Student: A tryptophan on a helix stands out at this site, on an N-acetyltransferase domain-containing protein. The target sequence is: MTELTFRDALPADIPTMLMLSHAGDPRGSDTPPLDPASLEDPRYRAAFDAITADPNHRLIVAERSGEVVGTLQISILPGLPRFGMSRGLLENVHIRADQRGNGLGSAMVLWAIERCREAGCGIVQLTSNKVRLDAHRFYRKLGFEPSHEGFKLML

The binder is a nanobody, which starts as: QVQLQESGGGLVQPGGSLRLSCAASGLTSSIFAMGWFRQAPGKEREFVAMISRRSGYTDYADSVKGRFTISRDNGKNTVYLQMDSLKPEDTAVYYCAAEVVVRNSPYTYRVEDSWGQGTQVTVSS

A model of the two together, with the target as the first chain:
């Protein structure tokens, strides 16, 4: 039995969220080591401020026993089609490695889905790296369908 | 609390079939997935099959694909494992499992797994 508590991220959470993102990098063991000094780059605080200043975006941390063990970003996307239906977008979903496989990821995503429903969204969407088959099974279990292709163009 | 009760195990000859059932009771609205695991003597418990309660999505271990089918009743509180073309290697205690997420408040969720007592399946000449 494990209890998970959710809250909006604070600036002090930035290093932890970045470390969680780094540990979840799809390159796995080929991921360059994290430079601790890079966590202090002022561009991260600027991005944090920009996200939190917009009511359509939320940075979330999940805590277990007072420790941050997970993070994600929730975005509410207004849309014109389907009588103006809003869409929820989940990004940067990460659970600390020693906490995976015990249902915390499911709880976090289920919590995020409910927040999108409360905001009036008609759908919730995300993209997942094609090489992460474990992530694809995870999202299918939670009710997501891989109905579309994701395209990326590096600029 | 969620309680799980398995049934349908037994002795069967190679090539035969069995159907396992698992009935959930208690706080069943908090179940979001149910499935089956098995444990042969001297081996670790291994995943067999699962079905998502909300979407009906199913997944299977490679060793049982094409031979086993997981399904559920319309009430979604009972899951079934239809086991066809059984082999001696399928001999194990089969456990029903449920993933449970309880929404205690808008800010706090509780997570747990529930397990049944197990039912023996023996495939032997």
């Amino acid at each position: 039995m494990t209890e998970l508590t959710f809250r909006d991220a604070l600036p002090a959470d930035i290093p932890t969220m970045l470390m969680l993102s780094h540990a979840g990098d799809p390159r796995g063991s080929d991921t360059p080591p994290l430079d601790p000094a890079s966590l202090e780059d002022p561009r991260y605080r600027a991005a944090f401020d920009a996200i939190t200043a917009d009511p359509n975006h939320r940075l979330i941390v999940a805590e277990r026993s007072g420790e941050v063990v997970g993070t994600l970003q929730i975005s509410i996307l207004p849309g014109l089609p389907r009588f103006g239906m809003s869409r929820g977008l989940l990004e940067n979903v990460h659970i600390r490695a020693d906490q995976r496989g015990n249902g915390l990821g499911s709880a976090m995503v289920l919590w995020a889905i409910e927040r999108c429903r409360e905001a009036g969204c008609g759908i919730v969407q995300l993209t997942s790296n094609k090489v992460r088959l474990d992530a694809h099974r995870f999202y299918r279990k939670l009710g997501f369908e891989p109905s579309h292709e994701g395209f990326k163009l590096m600029l | 609390q969620v309680q799980l009760q398995e049934s349908g195990g037994g002795l069967v000859q190679p090539g035969g079939s069995l159907r396992l059932s698992c009935a959930a009771s208690g706080l069943t609205s908090s179940i979001f997935a149910m499935g089956w695991f098995r444990q042969a003597p001297g081996k670790e418990r291994e995943f067999v099959a699962m079905i998502s309660r909300r979407s009906g999505y199913t997944d299977y271990a490679d060793s049982v694909k094409g031979r086993f089918t997981i399904s559920r009743d319309n009430g979604k509180n009972t899951v079934y494992l239809q086991m066809d073309s059984l082999k001696p290697e399928d001999t194990a205690v089969y456990y029903c499992a449920a993933e449970v997420v309880v929404r205690n408040s808008p800010y706090t969720y509780r997570v747990e797994d529930s397990w049944g007592q197990g039912t023996q399946v023996t495939v032997s000449s």

How does it sit?

Tutor: That tryptophan is the target's W111, with numbering running sequentially along each chain rather than by an antibody scheme. The binder's CDR3 lies against it and pairs with the target's N-terminal strand, while all three CDRs meet at the target's K141, on another helix. Every structure and binding outcome here is a prediction, with no measured affinity behind it.

Student: What does the first trial, Y109D in CDR3, do?

Tutor: It gives a far poorer predicted binder. The tyrosine pairs its backbone with the target's L4 and rests against F6, A107, L110 and W111. With aspartate, no reliable pose emerges, probably because a small charged group cannot replace a ring in such nonpolar surroundings. The starting design remains the running best.

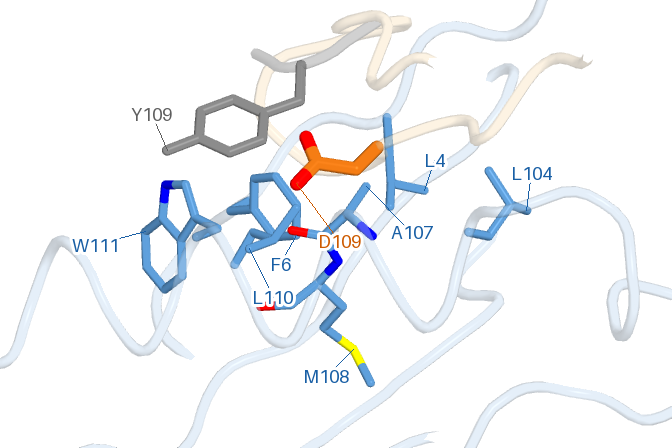
Y109D, overlaid on the earlier pose near the target's F6, L110 and W111, with the old side chain gray, the new one orange and target residues blue. Here and below, any dashes link polar atoms that lie close in one sampled model; the text follows the consensus of the predictions, so the two can differ.

Student: And V101M with Y109F, both in CDR3?

Tutor: The predicted effect is negative, so neither stays. Valine touches the target's A107 and L110, but methionine touches only L110. Phenylalanine preserves most of the tyrosine's contacts, though it too loses A107. The binder's V111 picks up that alanine but gives up its backbone bond to the target's T2. The loop may sit less well, through either mutation.

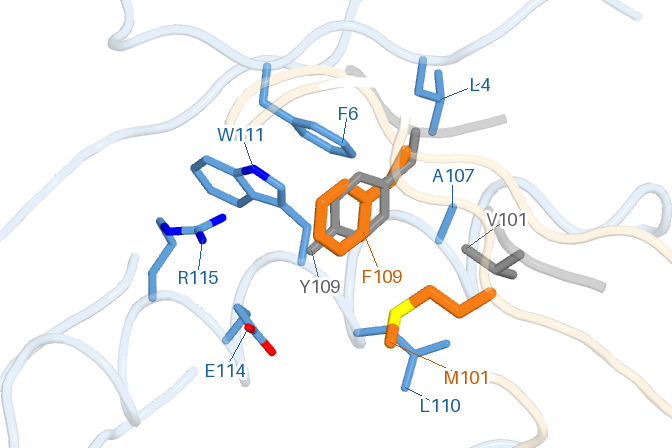
V101M and Y109F with the target's F6, A107, L110 and W111.

Student: What about Y107D with R110S, in the same loop?

Tutor: This is a better predicted binder, and it becomes the running best. Aspartate keeps the tyrosine's backbone pairing with the target's F6 and adds a hydrogen bond to W111, whose indole NH is a natural donor. Serine touches the target's M1, as arginine does, and the binder's V102 now reaches M1 too. The new hydrogen bond may help, but the credit belongs to the pair.

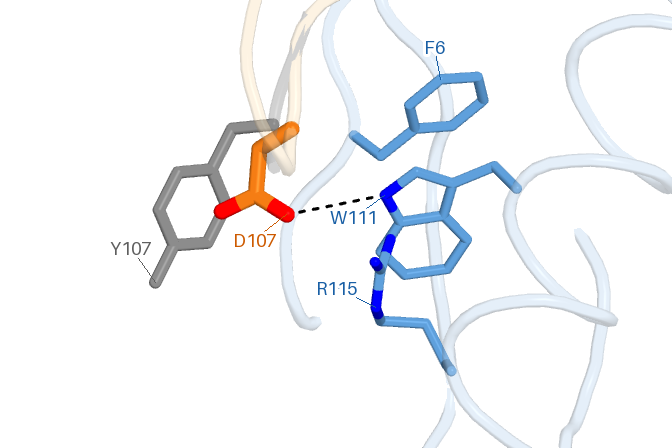
Y107D beside the target's F6, W111 and R115.

Student: How do E99Q and V101L fare in CDR3?

Tutor: Their predicted effect is strongly negative, and both are dropped. The glutamate's salt bridge with the target's K141 becomes a hydrogen bond from neutral glutamine, and the binder's F32 and Y57 lose touch with that lysine. Leucine retains the valine's contacts with the target's A107 and L110. I suspect the missing charge, though this trial cannot separate the two.

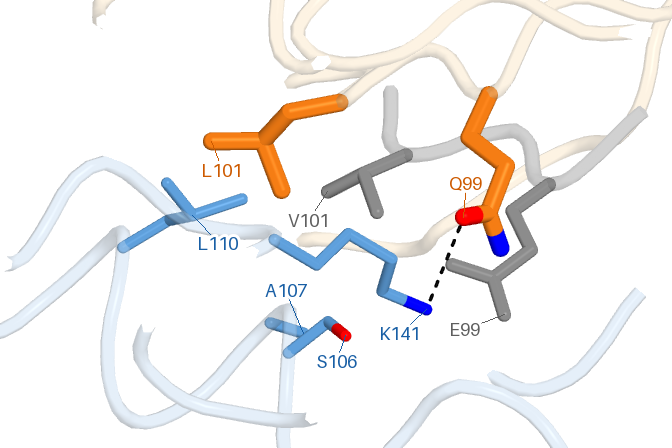
E99Q and V101L near the target's A107, L110 and K141.

Student: Suppose we combine Y57S in CDR2 with S110K in CDR3?

Tutor: We get a poorer predicted binder and keep the running best. Tyrosine lies against the target's R140 and K141, whereas serine only grazes R140 and E145. Lysine keeps the contact with the target's M1 and adds E3. Losing a broad ring against long side chains may outweigh that addition.

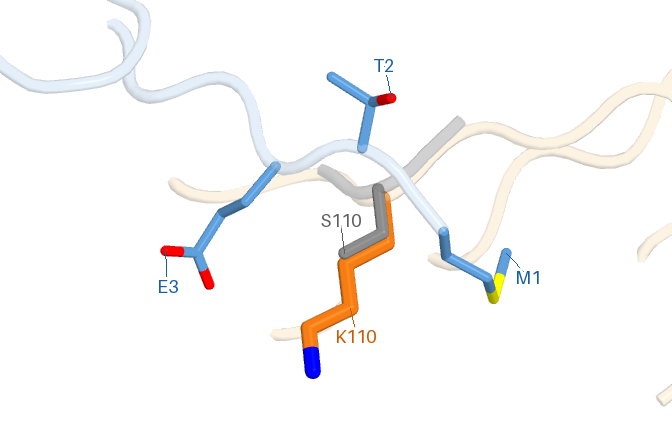
S110K alongside the target's M1, T2 and E3.

Student: What happens with E99N alone?

Tutor: The result is a far poorer predicted binder, so glutamate stays. Asparagine is shorter and uncharged, unable to form the salt bridge with the target's K141, and the complex has no dependable pose. Together with the glutamine variant, this suggests that the lysine needs an acidic partner here.

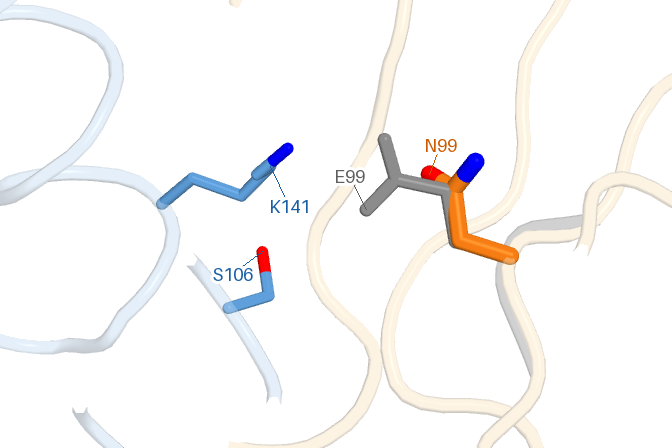
E99N, superimposed on the earlier pose, by the target's S106 and K141.

Student: And F32H in CDR1 together with D107G?

Tutor: Here the predicted effect is negative, and neither is kept. Phenylalanine touches the target's L110, K141 and L142, while histidine retains only L110. Glycine still pairs with the target's F6 through its backbone, but has no side chain to bond with W111. That loss, or extra flexibility in CDR3, could matter, although the histidine's share is unknown.

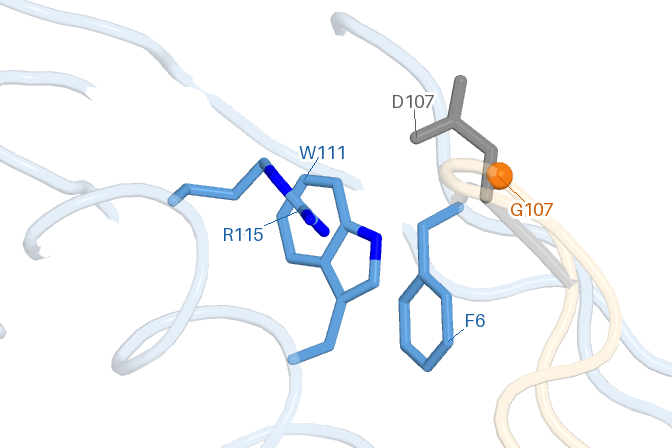
D107G near the target's F6, W111 and R115.

Student: What comes of Y57K with Y109F?

Tutor: A poorer predicted binder, leaving the running best unchanged. Lysine exchanges the tyrosine's packing on the target's R140 and K141 for a salt bridge with E145 and a hydrogen bond to the G143 backbone. Phenylalanine slips off the target's L110, as does the binder's V101, and the binder's R103 loses its salt bridge with the target's E114. The new polar contacts apparently do not cover those losses. Since Y109F has company both times, its own cost is unclear.

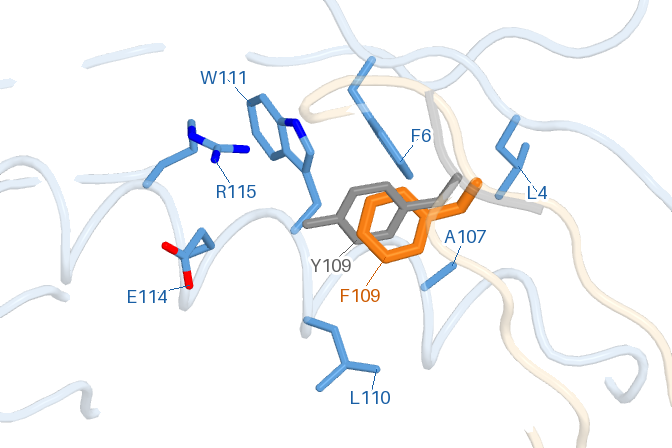
Y109F among the target's F6, A107, L110 and W111.

Student: How about F32D by itself?

Tutor: The predicted effect is roughly neutral, and it is not adopted. Aspartate trades the ring's packing on the target's L110, K141 and L142 for a salt bridge with K141. The binder's S55 also gains a hydrogen bond to the target's R140 backbone. Gains and losses seem to cancel, so an aromatic ring looks dispensable here.

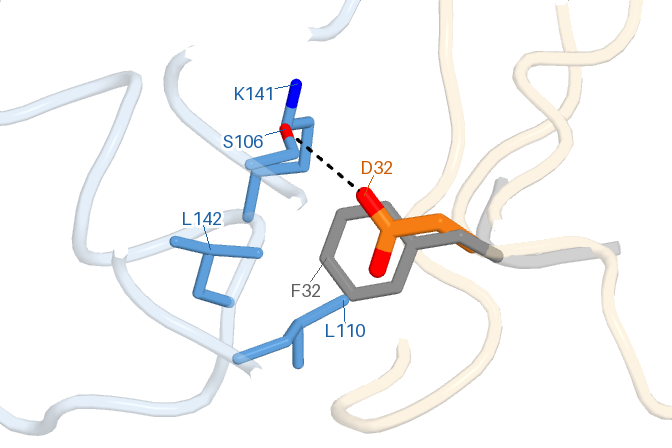
F32D with the target's L110, K141 and L142.

Student: And Y57E?

Tutor: It makes a poorer predicted binder, so tyrosine stays. An acid might seem suited to the target's R140 and K141, but glutamate loses the packing on both and ends up near the target's like-charged E145. Serine, lysine and glutamate all give up that packing, which suggests the ring matters more than any charge.

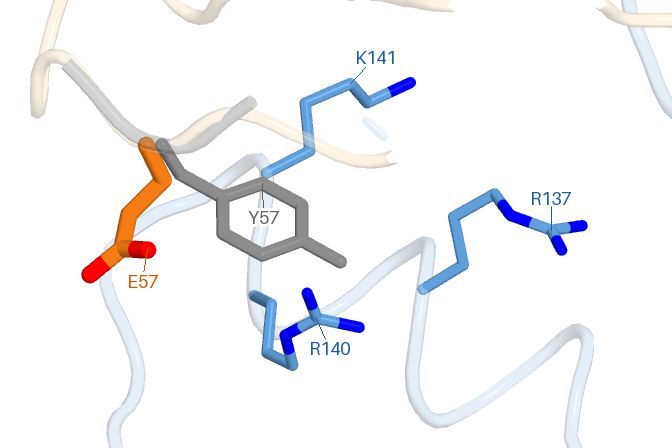
Y57E near the target's R137, R140 and K141.

Student: What does D113N do, at the end of CDR3?

Tutor: Predicted binding is essentially unchanged, and the running best stands. Aspartate only brushes the target's N102, and asparagine just skims the same loop, from G101 to G103. This position is probably too peripheral for its charge to count.

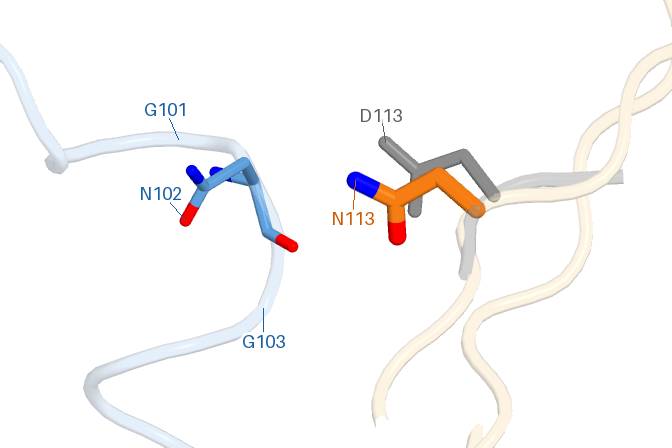
D113N beside the target's G101, N102 and G103.

Student: What about P106R in CDR3?

Tutor: The predicted effect is positive, making this the running best. Arginine preserves the proline's backbone hydrogen bonds to the target's W111 and R115, then lies along R115 and forms a salt bridge with E118. It also approaches the positive charges of the target's R58 and R115, but the added packing and ion pair seem to outweigh the repulsion.

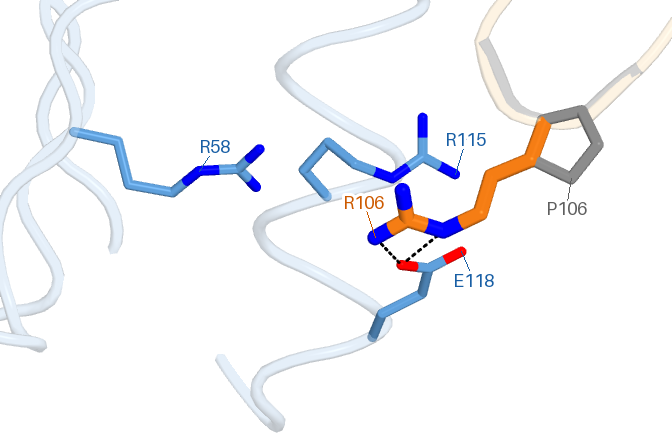
P106R with the target's R58, R115 and E118.

Student: And R54D in CDR2 combined with Y109D?

Tutor: That is a much poorer predicted binder, and both are discarded. Arginine sits near the target's like-charged R117, so an acid is chemically plausible, but no trustworthy pose is available to judge it. Y109D again removes the ring from the nonpolar patch by the target's W111. It has a similar effect alone, so we learn little about R54D.

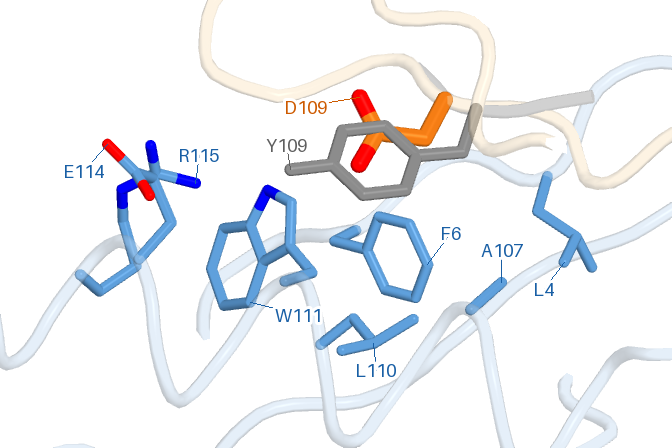
Y109D amid the target's F6, A107, L110 and W111.

Student: How does S52H in CDR2 turn out?

Tutor: Its predicted effect is heavily negative, so serine remains. Serine touches the target's K141 and hydrogen-bonds to its backbone. Histidine touches K141 and L142 but loses that bond. The spot probably needs a small polar group that can tuck against the main chain.

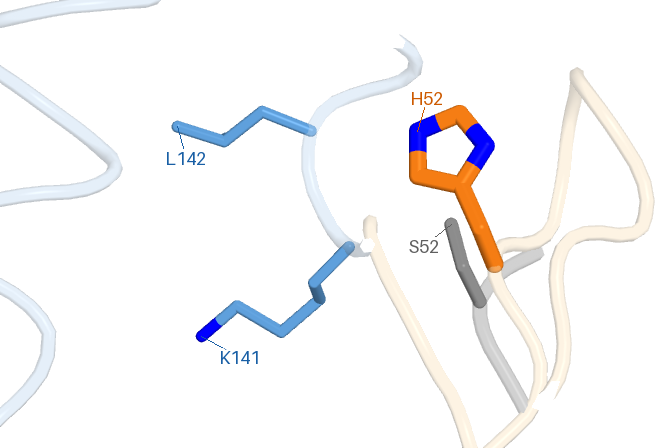
S52H next to the target's K141 and L142.

Student: What about F32V with R54I?

Tutor: Together they give a far better predicted binder, which takes over as the running best. Valine keeps only K141 of the phenylalanine's target contacts, S106, L110, K141 and L142. Isoleucine removes the positive charge near the target's R117 and settles onto L110 and L142. The binder's A33 and S55 gain contacts with the target's K141, and its Y57 reaches R137. A smaller residue at 32 may make room for isoleucine to cover the leucines, but neither mutation is tested alone.

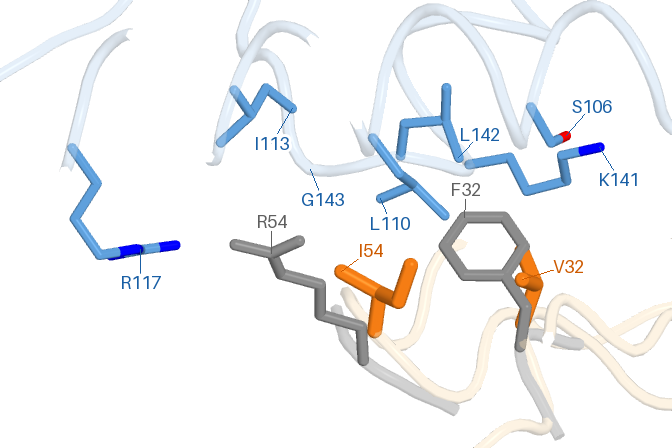
F32V and R54I with the target's L110, R117, K141 and L142.

Student: Which design is best overall?

Tutor: That last one, carrying F32V, R54I, P106R, Y107D and R110S. It is a far better predicted binder than the start, with a confidently modelled interface. Its sequence is: QVQLQESGGGLVQPGGSLRLSCAASGLTSSIVAMGWFRQAPGKEREFVAMISRISGYTDYADSVKGRFTISRDNGKNTVYLQMDSLKPEDTAVYYCAAEVVVRNSRDTYSVEDSWGQGTQVTVSS

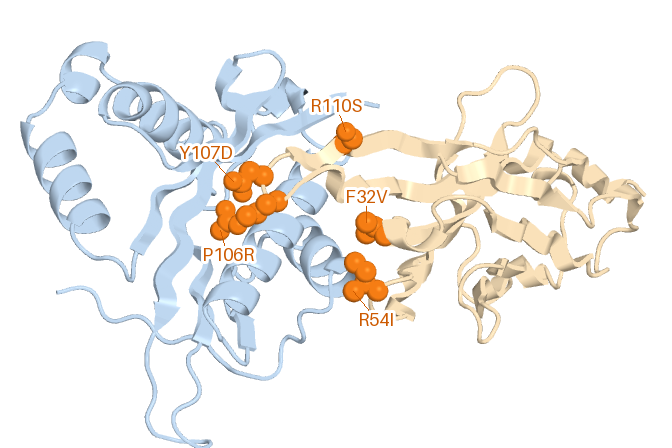
The whole final complex, with the target pale blue, the binder pale orange and side chains that differ from the start as orange spheres.

Student: So what does this target want from a binder?

Tutor: The predictions favor a CDR3 that pairs its backbone with the target's T2, L4 and F6, with tyrosine at binder position 109 filling the nonpolar patch by W111. Around the target's K141, they favor glutamate at binder position 99, a small hydrogen-bonding serine at 52 and tyrosine at 57. Arginine at binder position 106 suits the target's E118.

With less certainty, because they arrive in pairs, they favor aspartate at binder position 107 facing the target's W111, serine at 110, and a compact residue at 32 alongside a nonpolar one at 54 covering the target's L110 and L142. They argue against an acid at binder position 109, a neutral amide at 99, bulk at 52, or trading the ring at 57 for a small or charged side chain.